# An antibody Fv against a Pseudomonas nucleotidyltransferase family protein

The site on this Pseudomonas nucleotidyltransferase family protein posed a mixed chemical problem. A cluster of aspartates lay near an aromatic helix face and a loop that combined charged and hydrophobic side chains. An antibody had to cover all three without burying unpaired charges or crowding the surface. Nothing was measured in a laboratory: the structures and the verdict on each swap all came from computational prediction.

Target sequence: MNRDRTLNLLEKCKPELGKRFGVVRLALFGSTVRDDARPDSDVDILVAFDGPATSERYFGVQFYLEDLLGSSVDLVTEKALRPELKPFIEAEAMNV

Starting antibody: VH: EVQLVESGGGLVQPGGSLRLSCAASGFTVSFHAMTWVRQAPGKGLEWVSVIYDSGNIYYADSVKGRFTISRHNSKNTLFLQMNSLRAEDTAVYYCARIRRDGSFDVWGQGTTVTVSS VL: DIQMTQSPSSLSASVGDRVTITCRASQSIGAYLNWYQQKPGKAPKLLIFAADILYTGAPSRFSGSGSGTDFTLTISSLQPEDFATYYCQQAYTASTYTFGQGTKLEIK

Modelled complex:
Amino acid sequence: MNRDRTLNLLEKCKPELGKRFGVVRLALFGSTVRDDARPDSDVDILVAFDGPATSERYFGVQFYLEDLLGSSVDLVTEKALRPELKPFIEAEAMNV
Amino acid sequence: EVQLVESGGGLVQPGGSLRLSCAASGFTVSFHAMTWVRQAPGKGLEWVSVIYDSGNIYYADSVKGRFTISRHNSKNTLFLQMNSLRAEDTAVYYCARIRRDGSFDVWGQGTTVTVSS
Amino acid sequence: DIQMTQSPSSLSASVGDRVTITCRASQSIGAYLNWYQQKPGKAPKLLIFAADILYTGAPSRFSGSGSGTDFTLTISSLQPEDFATYYCQQAYTASTYTFGQGTKLEIK
């Protein structure tokens, strides 16, 4: 899935994700944001919530986005962003 | 229906070699961090090696220099080449997929390696 | 390397009991701690990730807590199918992964 189409879909769905699951940050990173993803690549998405990242919130967002994008999603919370990876991911991330 | 299936285990003499395979279905191996984890009889889990989607590779000290992790993208398969095998390498070997958060969310059923005279 | 120490190594409990298993890291690992359940003869299954997020499909009687060096897995009301060995695993580093030695849970 190309970067611009993915960002457009994420921007359009972010208000619903906020209302339903408490999403306050939604960002694209990885090969999709670099526009070098292959058709069967996972879409890497960074998320933050307005409260605890409960199982219901986490998997609610993941399944919603997989259905919307027609692709597998690797959903990462800000709190689970490992220290060795964080600078690189934050540098390339594109918020919607 | 994401699945991992290991094969290639068996009985081998000390100093011998084996190559383990891990065939993936329902996802693409080269887009993920993939790992080998082993479990000696009656013992706990021991991480062996990881290959990242970037191509970066790391090994546990106990296998460094003897084991080589690799993947073959057209076969959608992870491999572990094990050389200079020792009795302490006797274990069930699992392959697994690692999420970006470092959790191992998909595991194979395991393949048994026995190193014995 | 980061060492992970589980306590106890084994325990016996009755159906309906509240069970607590602990895991201690040799250095602070933030919340980068996962729990796995392994039944005899089977591969491990992811149970909890990021210290306290229950994996999809895992029973709600399981919960995780902790950060830094001390972590806890709790089963609120033990069921017969919870007979298994439980492992914690640090995910703080990307270059190495470490499991605890395991806790074997036996049902009386």

Antibody residues carry H: for the heavy chain or L: for the light chain, and target residues have no prefix. Numbering runs sequentially along each chain, not by an antibody scheme.

In the starting model, CDR-H1 lay against R38, D40 and S41, while CDR-H3 reached D44, D74, V76, Y58 and Q62. CDR-L2 and the framework residue L:F49 covered the helix bearing S55, Y58 and F59. CDR-L1 and CDR-L3 met the stretch from K79 to E84. Each step was compared with the working design, the best one up to that point.

## 1. L:L54->D

This CDR-L2 swap was predicted to be harmful, so the starting antibody remained the working design. Leucine had hydrogen-bonded to S55 through its backbone, and aspartate did the same. The contacts therefore did not explain the loss, although a charge near the interface may have been costly to shield from water.

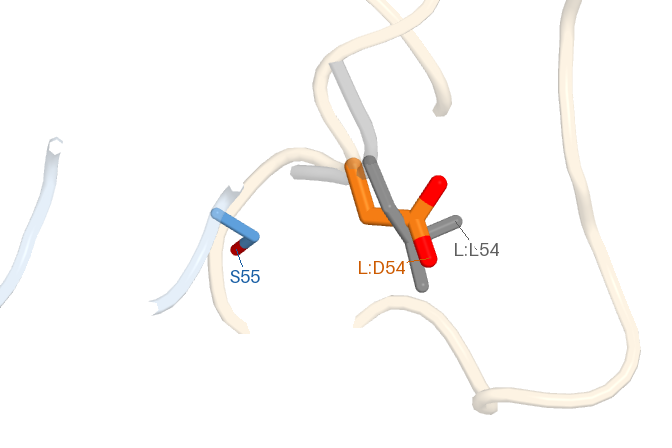
L:L54->D beside S55, with the old side chain in gray, the new one in orange and the target in blue. The close-ups each come from a single predicted structure, whose polar contacts are dashed; the text follows the consensus of the predictions, so the two can differ.

## 2. H:R100->M, L:L54->W and L:Y55->F

Together these swaps were predicted to be severely damaging, and they were discarded. H:R100, in CDR-H3, had formed a salt bridge with D44, rested against D44, D74 and V76, and made backbone hydrogen bonds to D74 and R82. In CDR-L2, L:L54 had bonded to S55 and L:Y55 had leaned on F59.

The variant could not be placed reliably on the target, leaving no new contacts to inspect. Removing a positive charge from among the aspartates was a plausible cause, but the light-chain swaps could also have contributed.

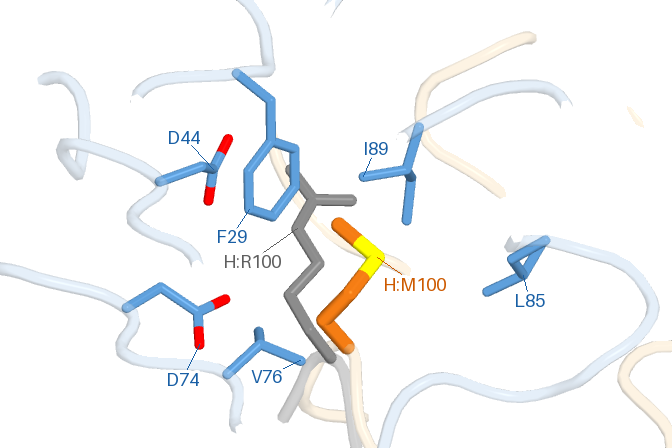
H:R100->M with target residues F29, D44, D74, V76, L85 and I89.

## 3. L:A94->I

Isoleucine at this CDR-L3 position was predicted to be advantageous and entered the working design. Alanine had offered only a backbone hydrogen bond to E84. Isoleucine kept that bond and also nestled against E84 and L85. Its branched hydrocarbon probably covered nonpolar surface that a methyl group could not reach.

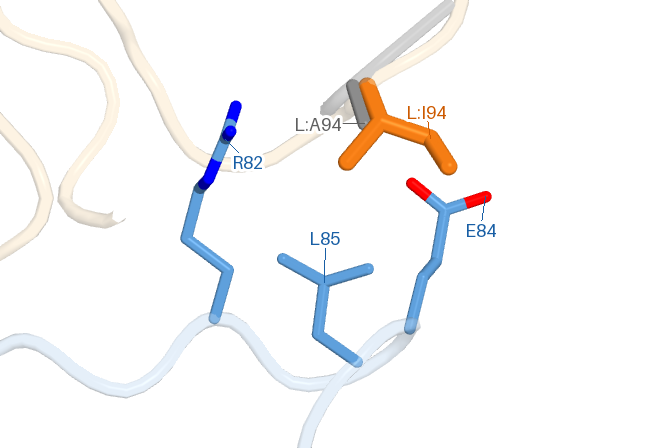
L:A94->I near R82, E84 and L85.

## 4. L:Y55->I

The swap was predicted to be harmless but brought no gain, so tyrosine stayed. The tyrosine ring had rested on F59, which isoleucine only grazed. Elsewhere, L:T56 picked up F63, and L:Y32 took over from L:A31 against K79. These adjustments may have compensated, or the ring contact may have been worth little.

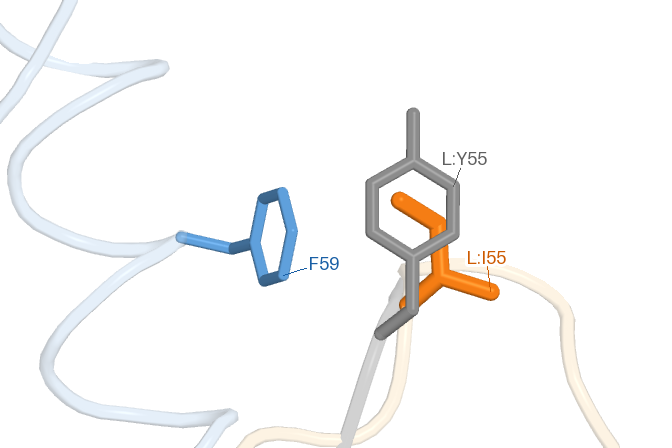
L:Y55->I opposite F59.

## 5. L:Y32->N

This CDR-L1 swap was predicted to be very helpful and was carried forward. Tyrosine had spread across A80, L81, R82 and P83 and hydrogen-bonded to the backbone of L81. Asparagine made just a hydrogen bond to the backbone of A80, while L:I94 shifted its packing from E84 to R82.

Less contact thus gave a much better prediction. One reading was that the ring had crowded this target loop, whereas a short amide could meet its backbone and let CDR-L3 settle.

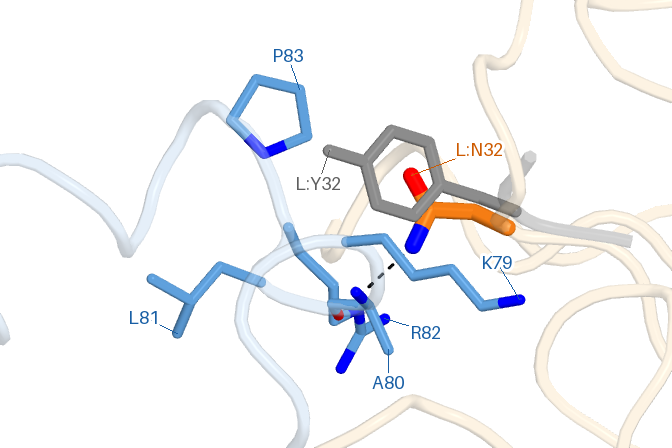
L:Y32->N along the target segment K79, A80, L81, R82 and P83.

## 6. L:Y55->L

Leucine was predicted to be tolerated, with no real change, and the working design kept its tyrosine. Like isoleucine, it largely gave up the contact with F59 while L:T56 reached F63. L:I94 also regained its packing on E84. Both aliphatic replacements suggested that this position did not need an aromatic ring.

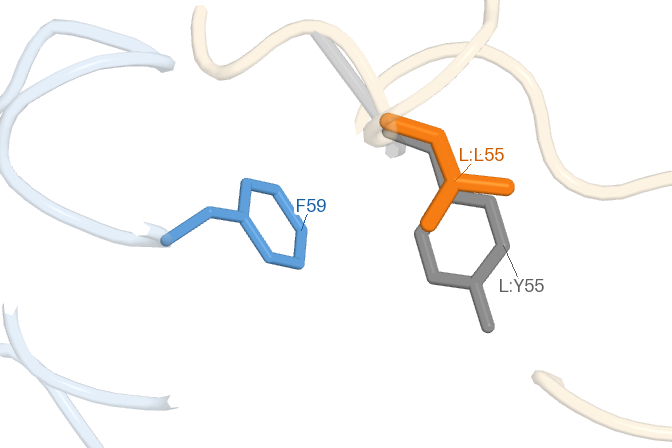
L:Y55->L facing F59.

## 7. H:G102->D

A strongly damaging effect was predicted for this CDR-H3 swap, and it was dropped. Glycine had only brushed R82, and with aspartate no trustworthy bound arrangement emerged. An acid near an arginine might look attractive, but the loop may have needed glycine's small size or backbone freedom. Another negative charge could also have been unwelcome near the target's aspartates.

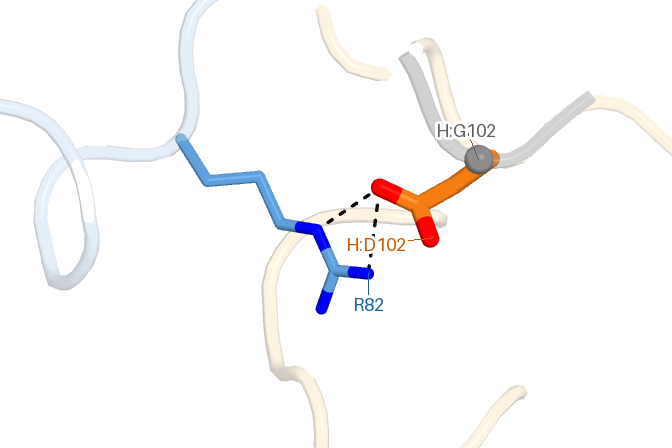
H:G102->D next to R82.

## 8. H:F31->N, H:D101->S and L:I94->Y

The combination was predicted to be harmful and was set aside. In CDR-H1, phenylalanine's packing on R38, D40 and S41 gave way to asparagine hydrogen bonds with R38 and D40, including the D40 backbone. Serine at H:101 stayed as loosely engaged near A80 and R82 as aspartate had been. Tyrosine at L:94 kept the backbone bond to E84 and the L85 contact, but leaned on E84 instead of R82.

H:R99 also rearranged, losing its hydrogen bonds to Y58 and the L75 backbone. It gained a salt bridge with D42, a bond to the V73 backbone and packing on D74. This step alone could not assign the loss to any one swap.

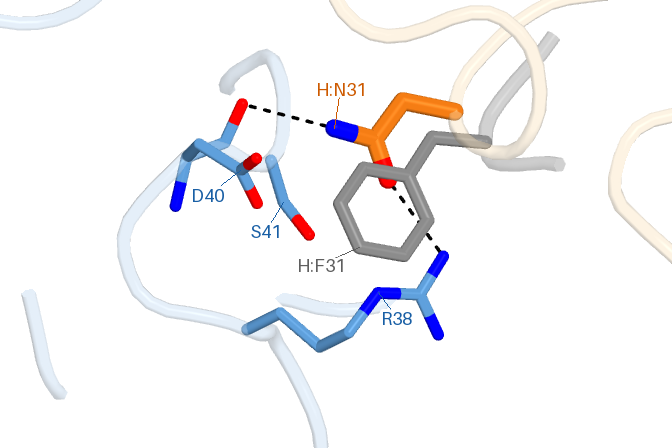
H:F31->N with R38, D40 and S41.

## 9. L:I94->Y

Made alone, this swap was predicted to be damaging, and isoleucine was retained. Tyrosine preserved the backbone bond to E84 and the packing on L85 but lost R82. Farther away, H:T28 lost its hydrogen bond to D40. The long, flat ring probably fitted less well than a compact branched side chain, which could account for at least part of the loss in step 8.

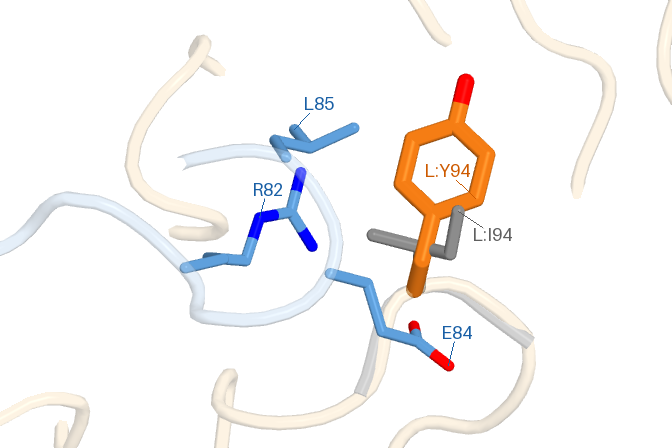
L:I94->Y beside R82, E84 and L85.

## 10. H:R99->I

This CDR-H3 swap was predicted to be highly harmful and was rejected. In the working design, arginine had formed a salt bridge with D74 and hydrogen bonds to Y58 and the L75 backbone. Isoleucine made none of these and scarcely reached D74. The position appeared to need length, hydrogen-bond donors and a positive charge, all of which were removed at once.

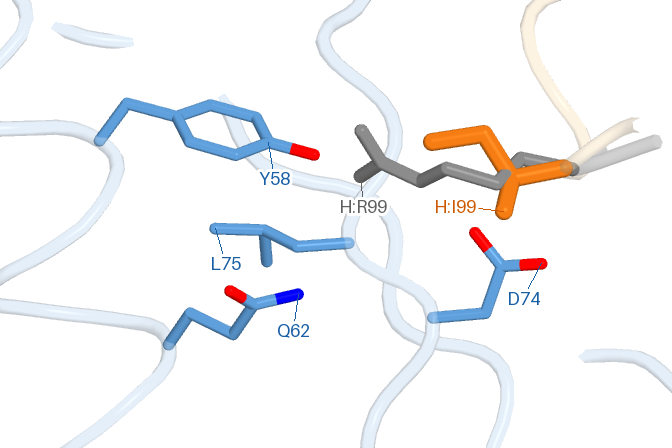
H:R99->I among Y58, Q62, D74 and L75.

## 11. H:T28->L, L:L54->E and L:Y55->F

These swaps were predicted to be harmful as a group, and none was kept. In CDR-H1, leucine replaced threonine's hydrogen bond to D40 with simple packing. Glutamate at L:54 retained the backbone bond to S55, and phenylalanine at L:55 still rested on F59. H:R99 lost its bond to the L75 backbone.

Depriving D40 of a polar partner could have mattered, as could an acid at L:54, echoing step 1. The two explanations could not be separated.

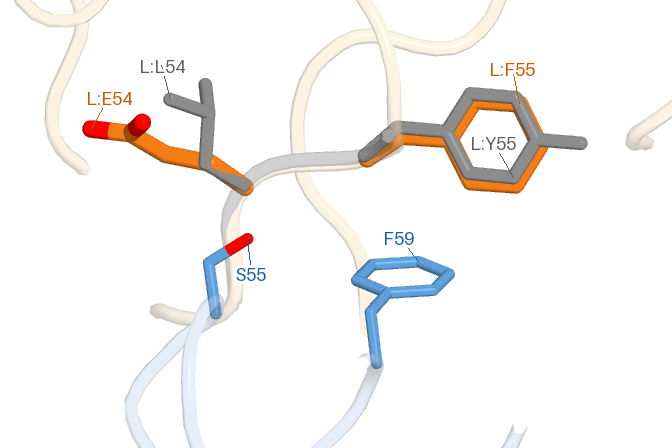
L:L54->E and L:Y55->F with S55 and F59.

## 12. H:F31->N, H:R99->K and L:Y92->W

This set was predicted to be advantageous, and all three swaps joined the working design. Asparagine at H:31 exchanged the ring's packing on R38, D40 and S41 for hydrogen bonds to the side chain and backbone of D40. Lysine at H:99 kept the bond to Y58 and lay against D74, without arginine's salt bridge or its bond to L75. In CDR-L3, tryptophan rested on P83 as tyrosine had.

An amide was a sensible partner for this polar loop, and lysine preserved a long cation beside D74. Still, no swap was isolated, so the credit belonged to the group.

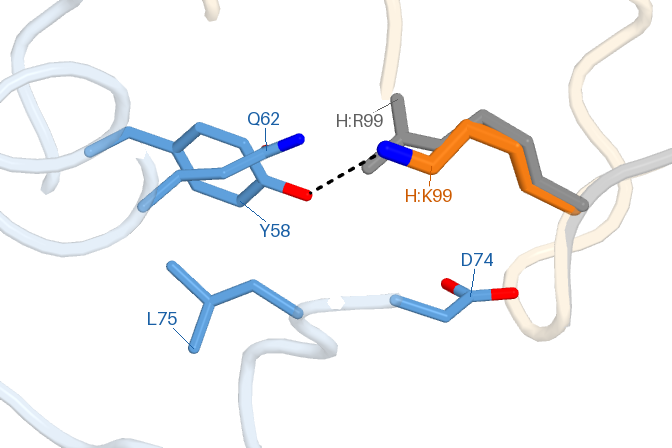
H:R99->K with Y58, Q62, D74 and L75.

## 13. L:W92->V

Valine was predicted to be harmless, neither better nor worse, so tryptophan remained. Both side chains sat against P83. A modest hydrophobic surface seemed sufficient for the proline, which argued against tryptophan's bulk being the source of the previous gain.

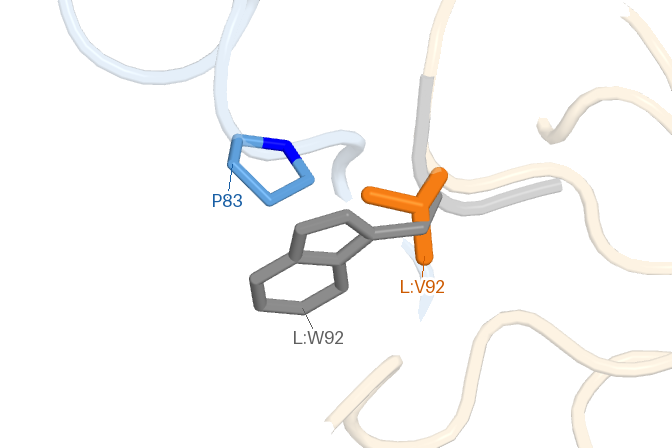
L:W92->V against P83.

## 14. H:D101->T

Threonine at this CDR-H3 position was predicted to be damaging and was not adopted. Aspartate had skimmed Y58, V76, A80 and R82, and threonine was similarly peripheral, brushing L75 in place of A80. H:K99 even gained a salt bridge with D42, and L:I94 gained packing on E84. These contacts did not account for the loss. Aspartate may have helped shape its own loop or offset the charge of R82.

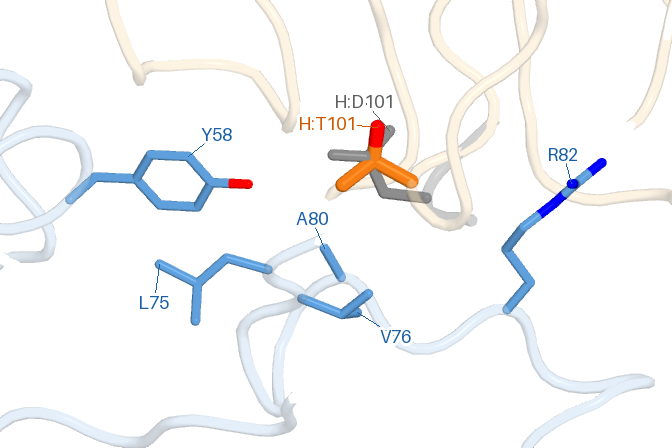
H:D101->T near Y58, L75, V76, A80 and R82.

## 15. H:R100->K

The swap was predicted to be tolerated without improving anything, and arginine stayed. Lysine kept the salt bridge with D44, the packing on D44 and D74, and the backbone bond to D74, losing only V76. This suggested that a long, positively charged side chain mattered more than the guanidinium group itself.

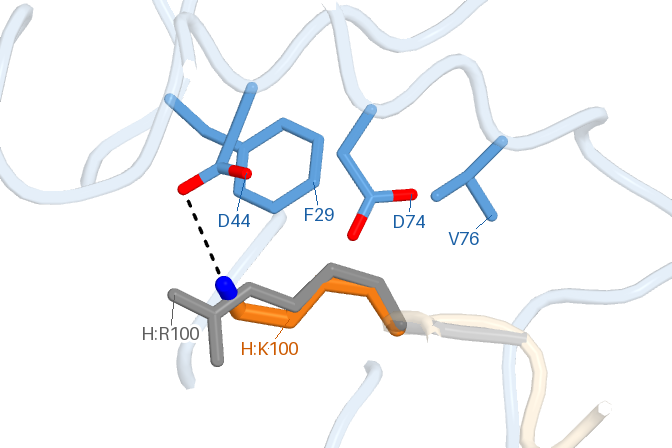
H:R100->K with F29, D44, D74 and V76.

## 16. L:N32->G

Glycine was predicted to be harmful here, so asparagine was kept. By this stage asparagine only lightly touched the stretch from K79 to P83, and glycine had no stable target contact. R82 also lost its hydrogen bond with the L:A91 backbone and its packing against L:Y97. Asparagine may therefore have supported the fit of CDR-L3. Smaller than tyrosine had helped, but removing the side chain apparently went too far.

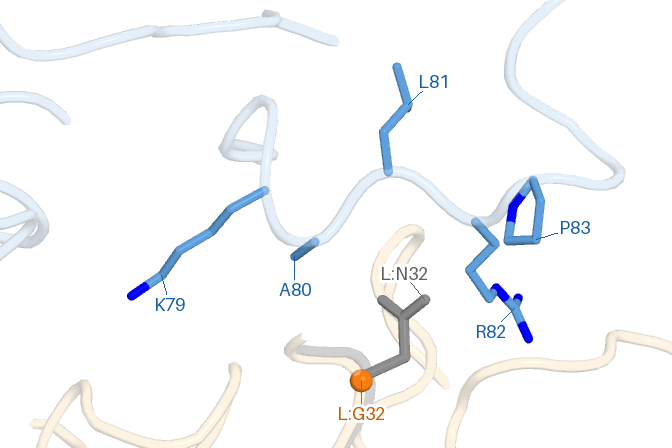
L:N32->G alongside K79, A80, L81, R82 and P83.

## 17. H:K99->N, L:N32->Q and L:Y55->L

The prediction for this combination was severely damaging, leaving the working design unchanged. Asparagine at H:99 lost the bond to Y58 and merely grazed D74 and R82. Glutamine at L:32 reached farther than asparagine, bonding to the backbones of K79, A80 and L81 and pressing on A80 and R82. Leucine at L:55 again had little contact with F59. Meanwhile, H:R100 lost its packing on D44 and its backbone bond to D74.

Leucine had been tolerated in step 6, so suspicion fell on the other swaps. Losing the long cation at H:99 resembled step 10, although glutamine might also have crowded the loop despite its new bonds.

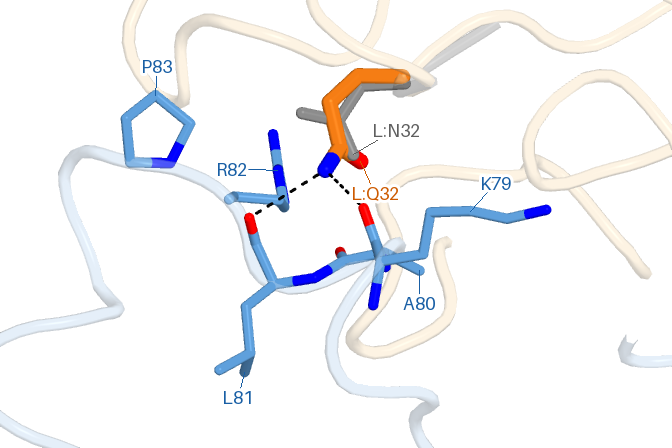
L:N32->Q with K79, A80, L81, R82 and P83.

## The final design and what the target favored

The best design overall was the one from step 12. It carried H:F31->N, H:R99->K, L:Y32->N, L:Y92->W and L:A94->I, and it was predicted to be far better than the start, with a confidently modelled interface.

Final antibody: VH: EVQLVESGGGLVQPGGSLRLSCAASGFTVSNHAMTWVRQAPGKGLEWVSVIYDSGNIYYADSVKGRFTISRHNSKNTLFLQMNSLRAEDTAVYYCARIKRDGSFDVWGQGTTVTVSS VL: DIQMTQSPSSLSASVGDRVTITCRASQSIGANLNWYQQKPGKAPKLLIFAADILYTGAPSRFSGSGSGTDFTLTISSLQPEDFATYYCQQAWTISTYTFGQGTKLEIK

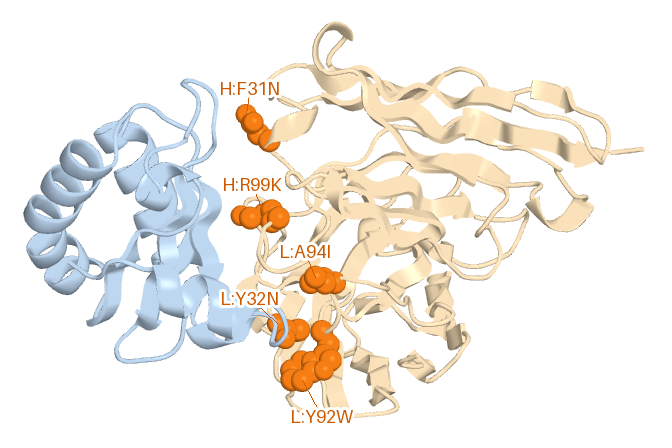
The whole final complex, with the target in pale blue, the antibody in pale orange and the side chains that differ from the start as orange spheres.

On the acidic side, the predictions favored long positive side chains at H:99 and H:100, facing Y58, D74 and D44. Arginine or lysine served at either position, and every variant that neutralized one fared far worse, though only H:R99->I tested this alone. Glycine at H:102 and aspartate at H:101 were best left in place despite their faint contacts. Threonine at H:28 and asparagine at H:31 gave D40 hydrogen-bonding partners, but neither was tested in isolation.

Along K79 to L85, the predictions favored fit over bulk. L:32 did best with a short amide, ahead of both tyrosine and glycine. L:94 preferred a branched hydrophobe against R82 and L85 to either alanine or tyrosine, while valine did as well as tryptophan at L:92 over P83.

On the helix, L:55 accepted aromatic or aliphatic side chains near F59, but the predictions argued against an acid at L:54. They also cautioned against choosing a swap simply for added contacts, since the largest predicted gain came from a residue that touched the target less.